The starting design is a 74-residue minibinder with three helices, set against a secreted protein from Actinomycetes, of which the sequence shown may be a single domain. All structures and effects on binding described here come from a computer model, and none has been measured.

Target sequence: MRGRLVIAAAALTMALTPGAAWAAQDGDDRTTGSHRPETSVSREDPRTDEGVPGYELVTLPNKNVPNFQRRTVYCPEGKKAIGGGAEARGNDAILVGSFPTDDGRGWIGLGRQTTTDNVGISVFVICAYV

Starting design: GSGYENLTLEDILEILEEYGIEISDSDLALIRKHLPDMIKQFKMFLKNNEDHDDLDRQMRRFMQSELRILRRKQ

The binder's second helix lies along a target loop that includes Asn67, Phe68, Gln69 and Arg70, with binder Lys40 reaching to target Asp117. The linker that follows sits by target Arg70. The third helix crosses the target's strands at Ile94, Val96, Phe99 and Arg112, while the first touches target Leu5. Each round alters the best design so far, called the incumbent, and every replacement is in the binder.

The first round tries R68Q in the third helix, where Arg68 has no lasting contact with the target. The replacement is predicted to be tolerated, with essentially no change in binding. The binder settles a little differently, but Gln68 finds no partner either, which probably explains why losing the charge matters so little. The starting design remains the incumbent.

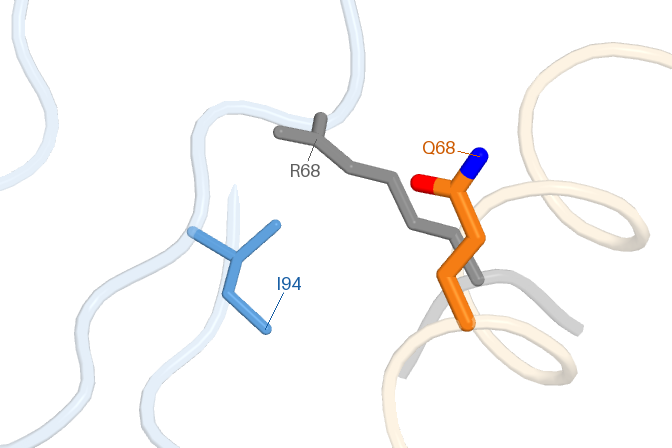
R68Q near target Ile94, with the old side chain in gray, the new one in orange and the target's residues in blue. Each close-up shows one of several predicted models, with close polar atoms joined by dashes; the text follows the consensus of the predictions, so the two can differ.

Next comes H52E, in the linker between the second and third helices, where His52 rests against target Arg70. This is predicted to boost binding. The binder adjusts its position, and Glu52 keeps the contact while adding a salt bridge to the same arginine. Histidine is mostly neutral, so a full negative charge is likely a better match for the positive guanidinium group. H52E is carried forward.

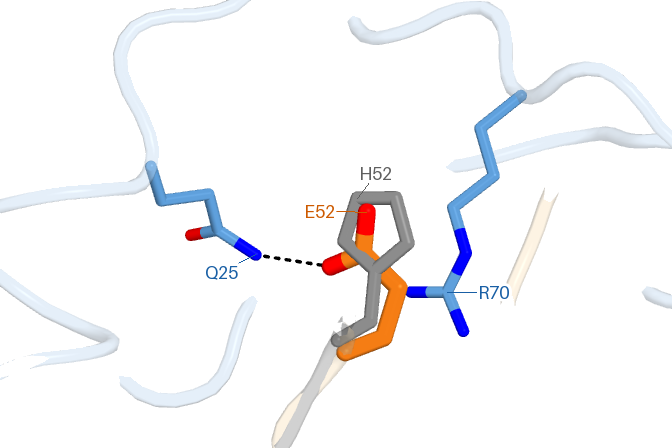
H52E with target Gln25 and Arg70, the old binder superimposed on the new pose.

K40G removes the side chain of Lys40, which extends from the second helix to form a salt bridge with target Asp117. The variant is predicted to bind more weakly. Gly40 reaches nothing, and as the binder moves, its Met44 also loses touch with Asp117. The missing charge pair is a likely cause, perhaps compounded by glycine's tendency to loosen helices. Lys40 stays.

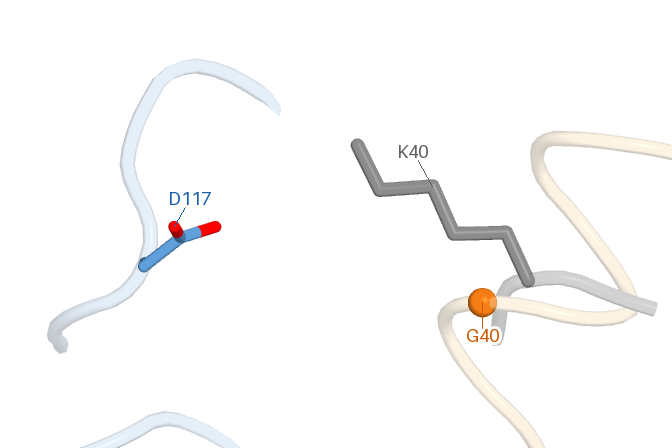
K40G beside target Asp117.

In the linker, D53I replaces an aspartate that lies close to the like charge of target Asp102. The change is computed to be unfavorable. Ile53 only grazes Asp102, and the repositioned binder gives up the contact between its Arg61 and target Phe99. Removing an apparent repulsion is not enough here, possibly because aspartate helps shape the linker in a way that a hydrophobic residue cannot. The incumbent is unchanged.

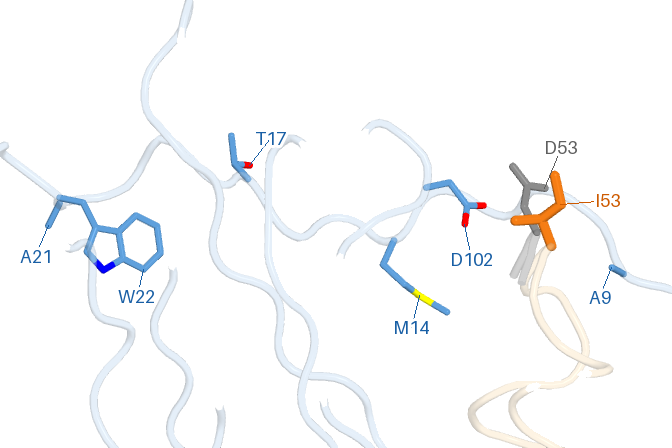
D53I with target Asp102 and nearby residues including Met14, Thr17 and Trp22.

The following round combines I15M+M44H+N48T+D51L. Ile15 lightly brushes target Leu5, Met44 lies against target Asn67, Phe68 and Asp117, and Asp51 has no steady partner. Asn48 donates or accepts a hydrogen bond at the backbone of target Asn67 and touches Phe68 and Gln69. Together the replacements are predicted to diminish binding. Met15 and Leu51 make no lasting contact, His44 loses Asp117, and Thr48 retains only Phe68. Binder Arg68 now meets target Ile94, but the Lys40 salt bridge opens and binder Glu66 fits less closely against target Arg112. A weakened hold by the second helix may be responsible, though no single replacement can be blamed. None is kept.

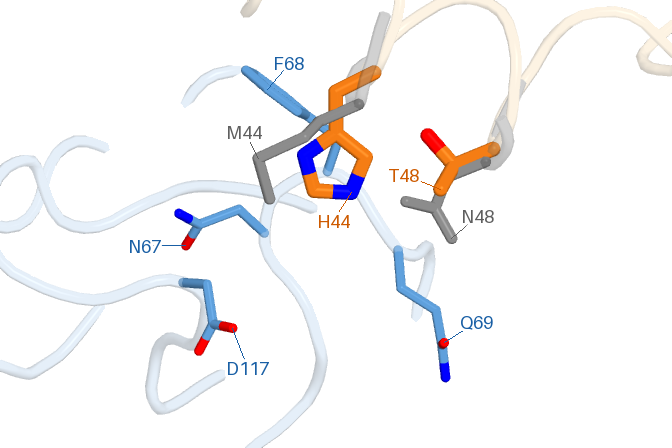
M44H and N48T with target Asn67, Phe68, Gln69 and Asp117.

E52W puts a large aromatic ring where Glu52 leans on target Arg70 and pairs with its charge. The result is predicted to bind worse. Trp52 still touches the arginine in an altered pose, but the salt bridge is gone. Glutamate has now outperformed both histidine and tryptophan, suggesting that charge counts for more than ring contact at this position. Glu52 is retained.

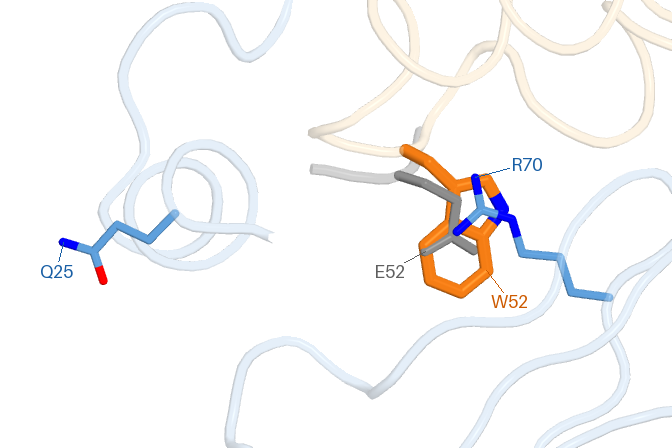
E52W next to target Gln25 and Arg70.

Y4D+E10R+E18Q+R57H mostly concerns the binder's N-terminal region. Tyr4 contacts target Ile7, Glu10 has no regular partner, and Glu18 skims target Leu5. In the third helix, Arg57 forms a salt bridge with target Asp102. The set is predicted to be damaging. Asp4, Arg10 and His57 hold nothing steadily, Gln18 just reaches target Arg4, and binder Arg61 picks up target Gly97. Losing the hydrophobic contact, the charge pair or both could account for the result, and the incumbent stands.

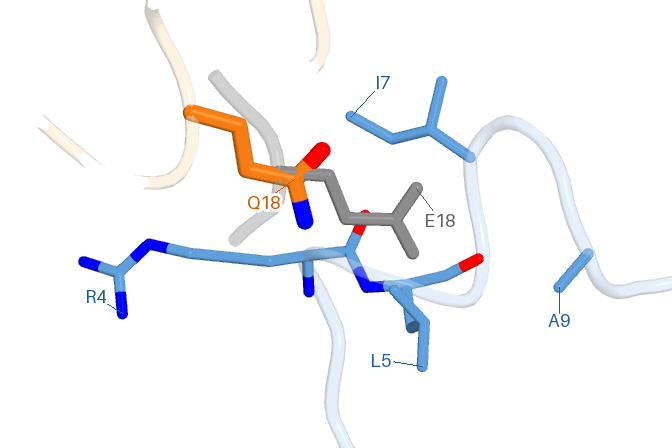
E18Q with target Arg4, Leu5, Ile7 and Ala9.

Another round makes N6Q+F45Y+E52W+E66Q. Asn6 is free of steady contacts and Phe45 sits against target Phe68, while Glu52 and Glu66 touch and form salt bridges with target Arg70 and Arg112, respectively. This variant is predicted to bind far worse. The model cannot place it reliably, so its new contacts are unknown. E52W was already unfavorable alone, and neutralizing Glu66 or adding a hydroxyl beside the target's phenyl ring may deepen the loss. The combination is dropped.

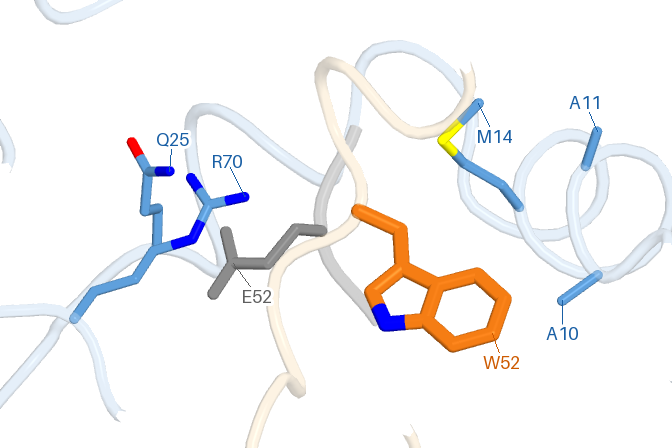
E52W with target Arg70, Gln25 and Met14, the variant overlaid on the earlier design's pose.

D53L returns to the linker aspartate near target Asp102. It is predicted to diminish binding. The binder shifts, and Leu53 establishes no contact. Isoleucine and leucine branch differently yet both fall short, so the problem probably lies in trading aspartate for a hydrophobic side chain. The contacts alone do not explain it. Asp53 remains.

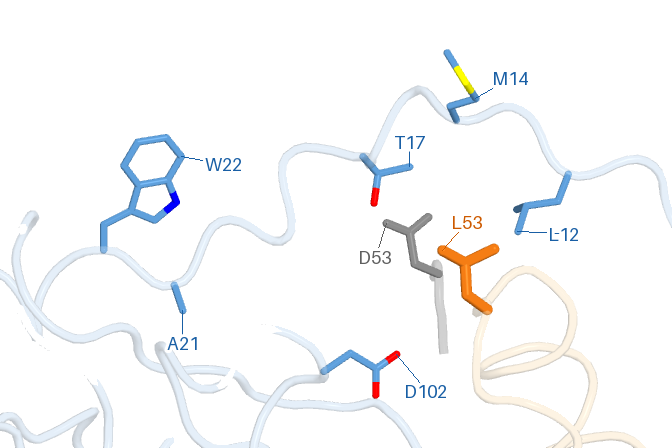
D53L with target Asp102 and neighbors including Leu12, Met14 and Trp22.

N48Y, in the second helix, replaces the asparagine that hydrogen-bonds to the backbone of target Asn67 and touches Phe68 and Gln69. The replacement is predicted to be advantageous. With some movement of the binder, Tyr48 gives up the hydrogen bond but keeps Phe68 and Gln69 and extends to target Pro66. Aromatic rings fit well against proline, and the broader coverage of this loop plausibly outweighs the lost bond. The incumbent now carries H52E+N48Y.

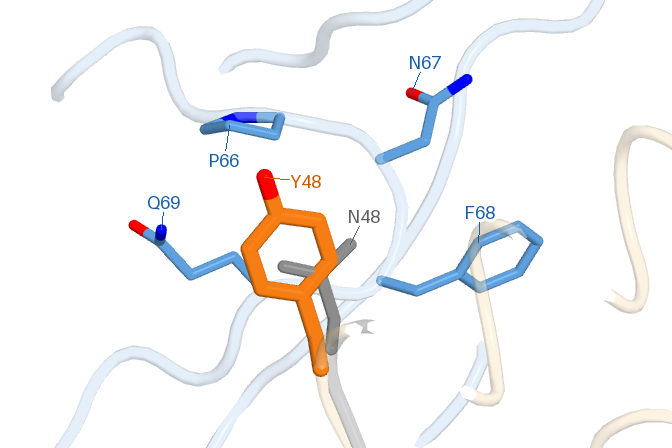
N48Y against target Pro66, Asn67, Phe68 and Gln69.

K40I+Q41M+N49R+I69T alters both long interface helices. Lys40 pairs with target Asp117, Gln41 touches target Arg112, and Asn49 hydrogen-bonds to target Arg70 and the backbone of Phe68. Ile69 nestles among target Ile94, Arg112 and Thr114. The combination is computed to be strongly unfavorable, and no trustworthy arrangement of the complex emerges. It removes a positive partner for Asp117, introduces an arginine where Arg70 could repel it, and makes a hydrophobic contact residue smaller and more polar. Any of these might contribute, and all four replacements are discarded.

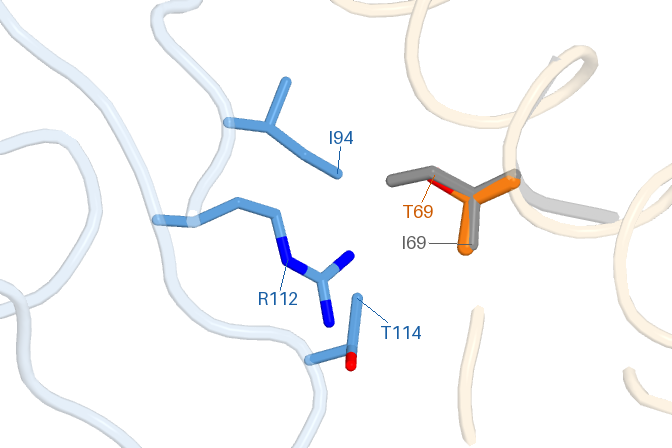
I69T with target Ile94, Arg112 and Thr114, the variant superimposed on the earlier design's pose.

R61P falls within the third helix, where Arg61 lies against target Phe99. It is predicted to be severely damaging. Pro61 makes only a glancing contact with target Val96. In the changed pose, binder Asp54 moves against target Arg70 and binder Ser65 against target Ile94, but Glu52 loses its hold on Arg70, salt bridge included. Proline lacks the backbone hydrogen that a helix needs, so a distortion spreading to the linker is a reasonable explanation. Arg61 is kept.

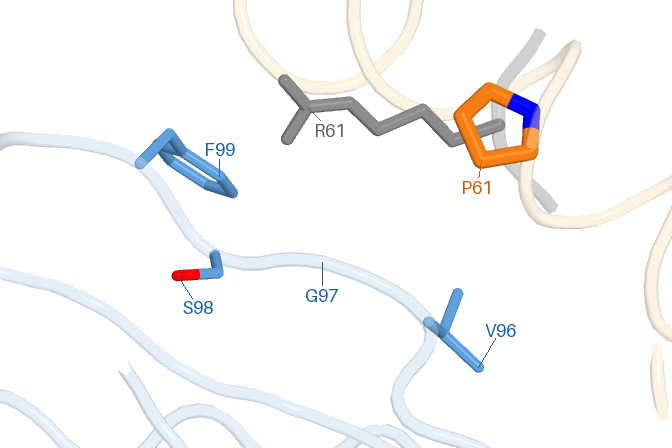
R61P beside target Val96, Gly97, Ser98 and Phe99.

The next set is Y48N+N49H+R61Y+R72Q. Tyr48 covers target Pro66, Phe68 and Gln69, and Asn49 supplies hydrogen bonds to the same loop. Arg61 meets target Phe99, while Arg72 forms a salt bridge with target Asp92. Binding is predicted to be much weaker, and the model's placement is too uncertain to read contacts from. Returning to Asn48 undoes an earlier gain, and disturbing the hydrogen bonds or the salt bridge may add to the cost. The incumbent holds.

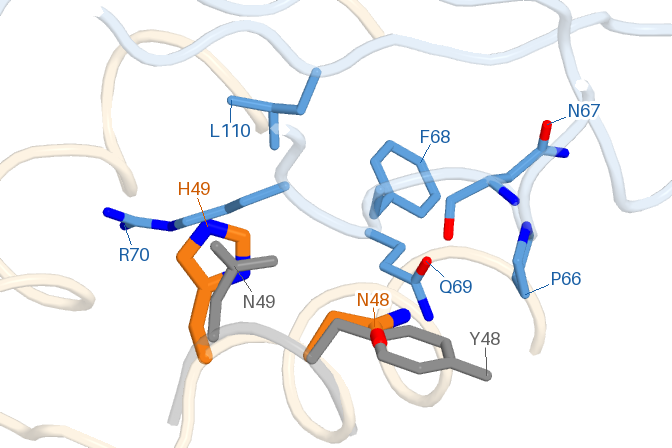
Y48N and N49H with target Pro66 through Arg70 and Leu110, the variant overlaid on the earlier design's pose.

K40M exchanges the lysine paired with target Asp117 for an uncharged side chain of similar length. On its own, it is predicted to diminish binding sharply, leaving no dependable model of the complex. Methionine is comfortable in helices, so this result and K40G together point to the positive charge as the feature that matters. Lys40 again stays in place.

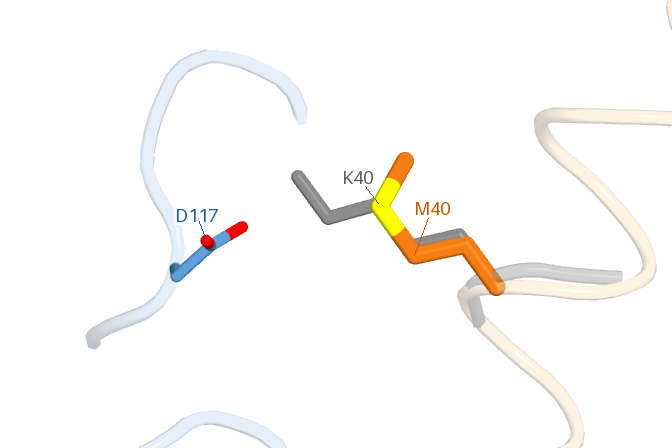
K40M near target Asp117, the variant superimposed on the earlier design's pose.

Y48N+E52Q+D53P+R72A replaces the tyrosine on the target's Pro66 loop, the glutamate paired with target Arg70, the aspartate near target Asp102 and the arginine paired with target Asp92. The variant is predicted to bind far more weakly. Asn48 recovers its backbone hydrogen bond to target Asn67 but loses Pro66, and Gln52 touches Arg70 without a salt bridge. Pro53 and Ala72 have no steady partners, and binder Ile69 slips away from target Thr114. Reversing both earlier gains probably explains part of the decline, though the individual shares are unknown. Nothing is carried forward.

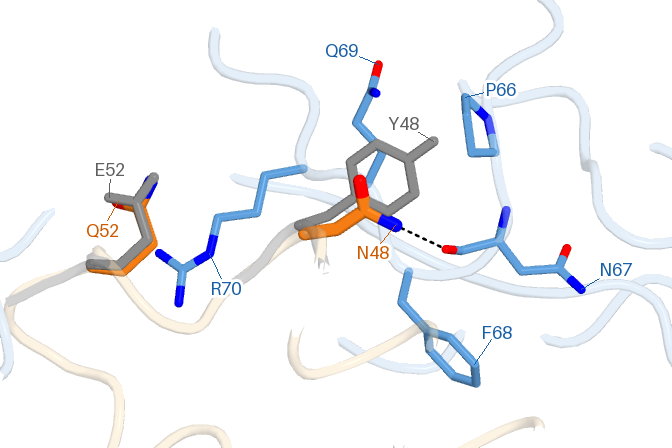
Y48N and E52Q with target Pro66 through Arg70, the old binder overlaid on the new pose.

In D37E+Q58M+R60K+S65V, Asp37 and Arg60 start without lasting target contacts. Gln58 touches target Phe99, and Ser65 barely reaches target Ile94 and Val96. This design is predicted to bind more tightly. Glu37 and Lys60 remain unengaged, whereas Met58 spans target Phe99 and Leu110 and Val65 sits firmly against Ile94. As the binder resettles, its Arg61 moves from Phe99 to Val96, and its Glu66 keeps the salt bridge to target Arg112 with less close contact. Matching nonpolar side chains to these hydrophobic strands is the likeliest benefit, although no replacement is tested alone. All four join the incumbent.

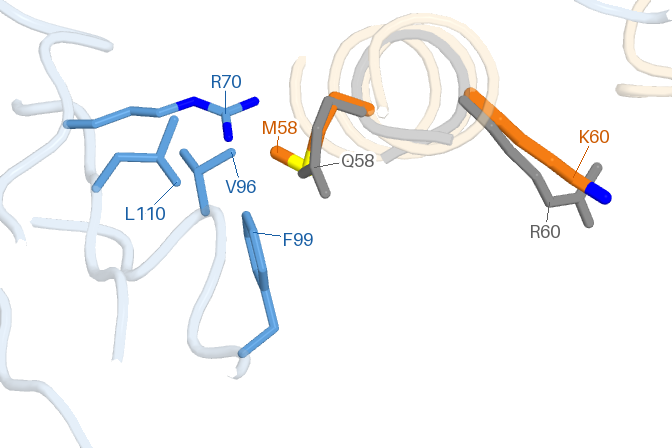
Q58M and R60K with target Arg70, Val96, Phe99 and Leu110, the old binder superimposed on the new pose.

R68Q is then tried on this background, where binder Arg68 has no steady partner. Its computed effect is neutral. Gln68 is equally unengaged, and the loss of a contact between binder Met59 and target Ile7 has no evident cost. The position appears to contribute little, and the incumbent is left as it is.

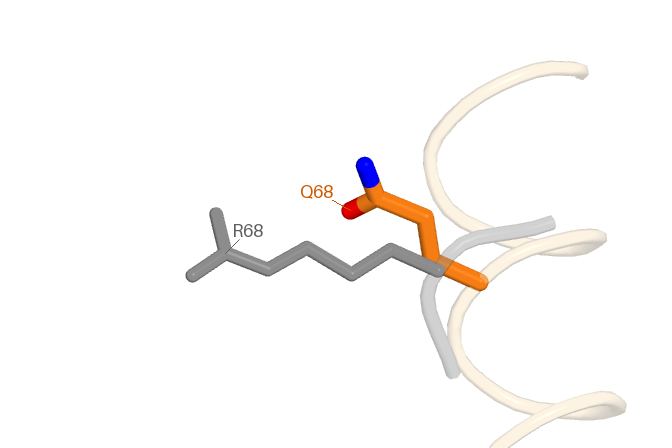
R68Q, with no target residue close enough to be drawn.

The best design overall carries D37E+N48Y+H52E+Q58M+R60K+S65V. Its interface is modelled with confidence, and it is predicted to bind far better than the starting design.

Final design: GSGYENLTLEDILEILEEYGIEISDSDLALIRKHLPEMIKQFKMFLKYNEDEDDLDRMMKRFMQVELRILRRKQ

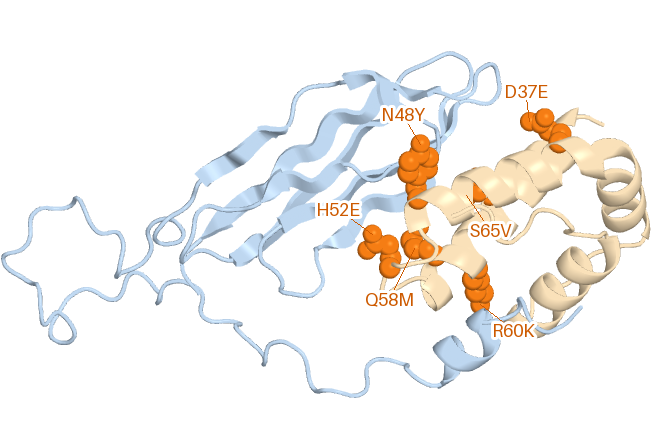
The whole final complex, with the target in pale blue, the binder in pale orange and the side chains that differ from the start as orange spheres.

For this target, the predictions favor specific charge pairs around well-covered hydrophobic surfaces. The clearest preferences are a positive side chain at binder position 40 for target Asp117, a negative one at 52 for target Arg70, and a broad aromatic residue at 48 over target Pro66, Phe68 and Gln69. Nonpolar residues at binder positions 58 and 65 appear to suit target Phe99, Leu110 and Ile94, though they were favored only as part of a group.

Other contacts are present in the final model but were never tested singly. Binder Met44, Phe45 and Phe62 surround target Phe68, Asn49 hydrogen-bonds to that loop, and Ile69 lies on the strands. Binder Asp54, Glu66 and Arg72 pair with target Arg70, Arg112 and Asp92, respectively. Binder position 68 accepts either arginine or glutamine. The predictions argue against removing the charge at 40 or 52, putting proline in the third helix at 61, or replacing Asp53 with isoleucine or leucine, even though it sits near a like charge.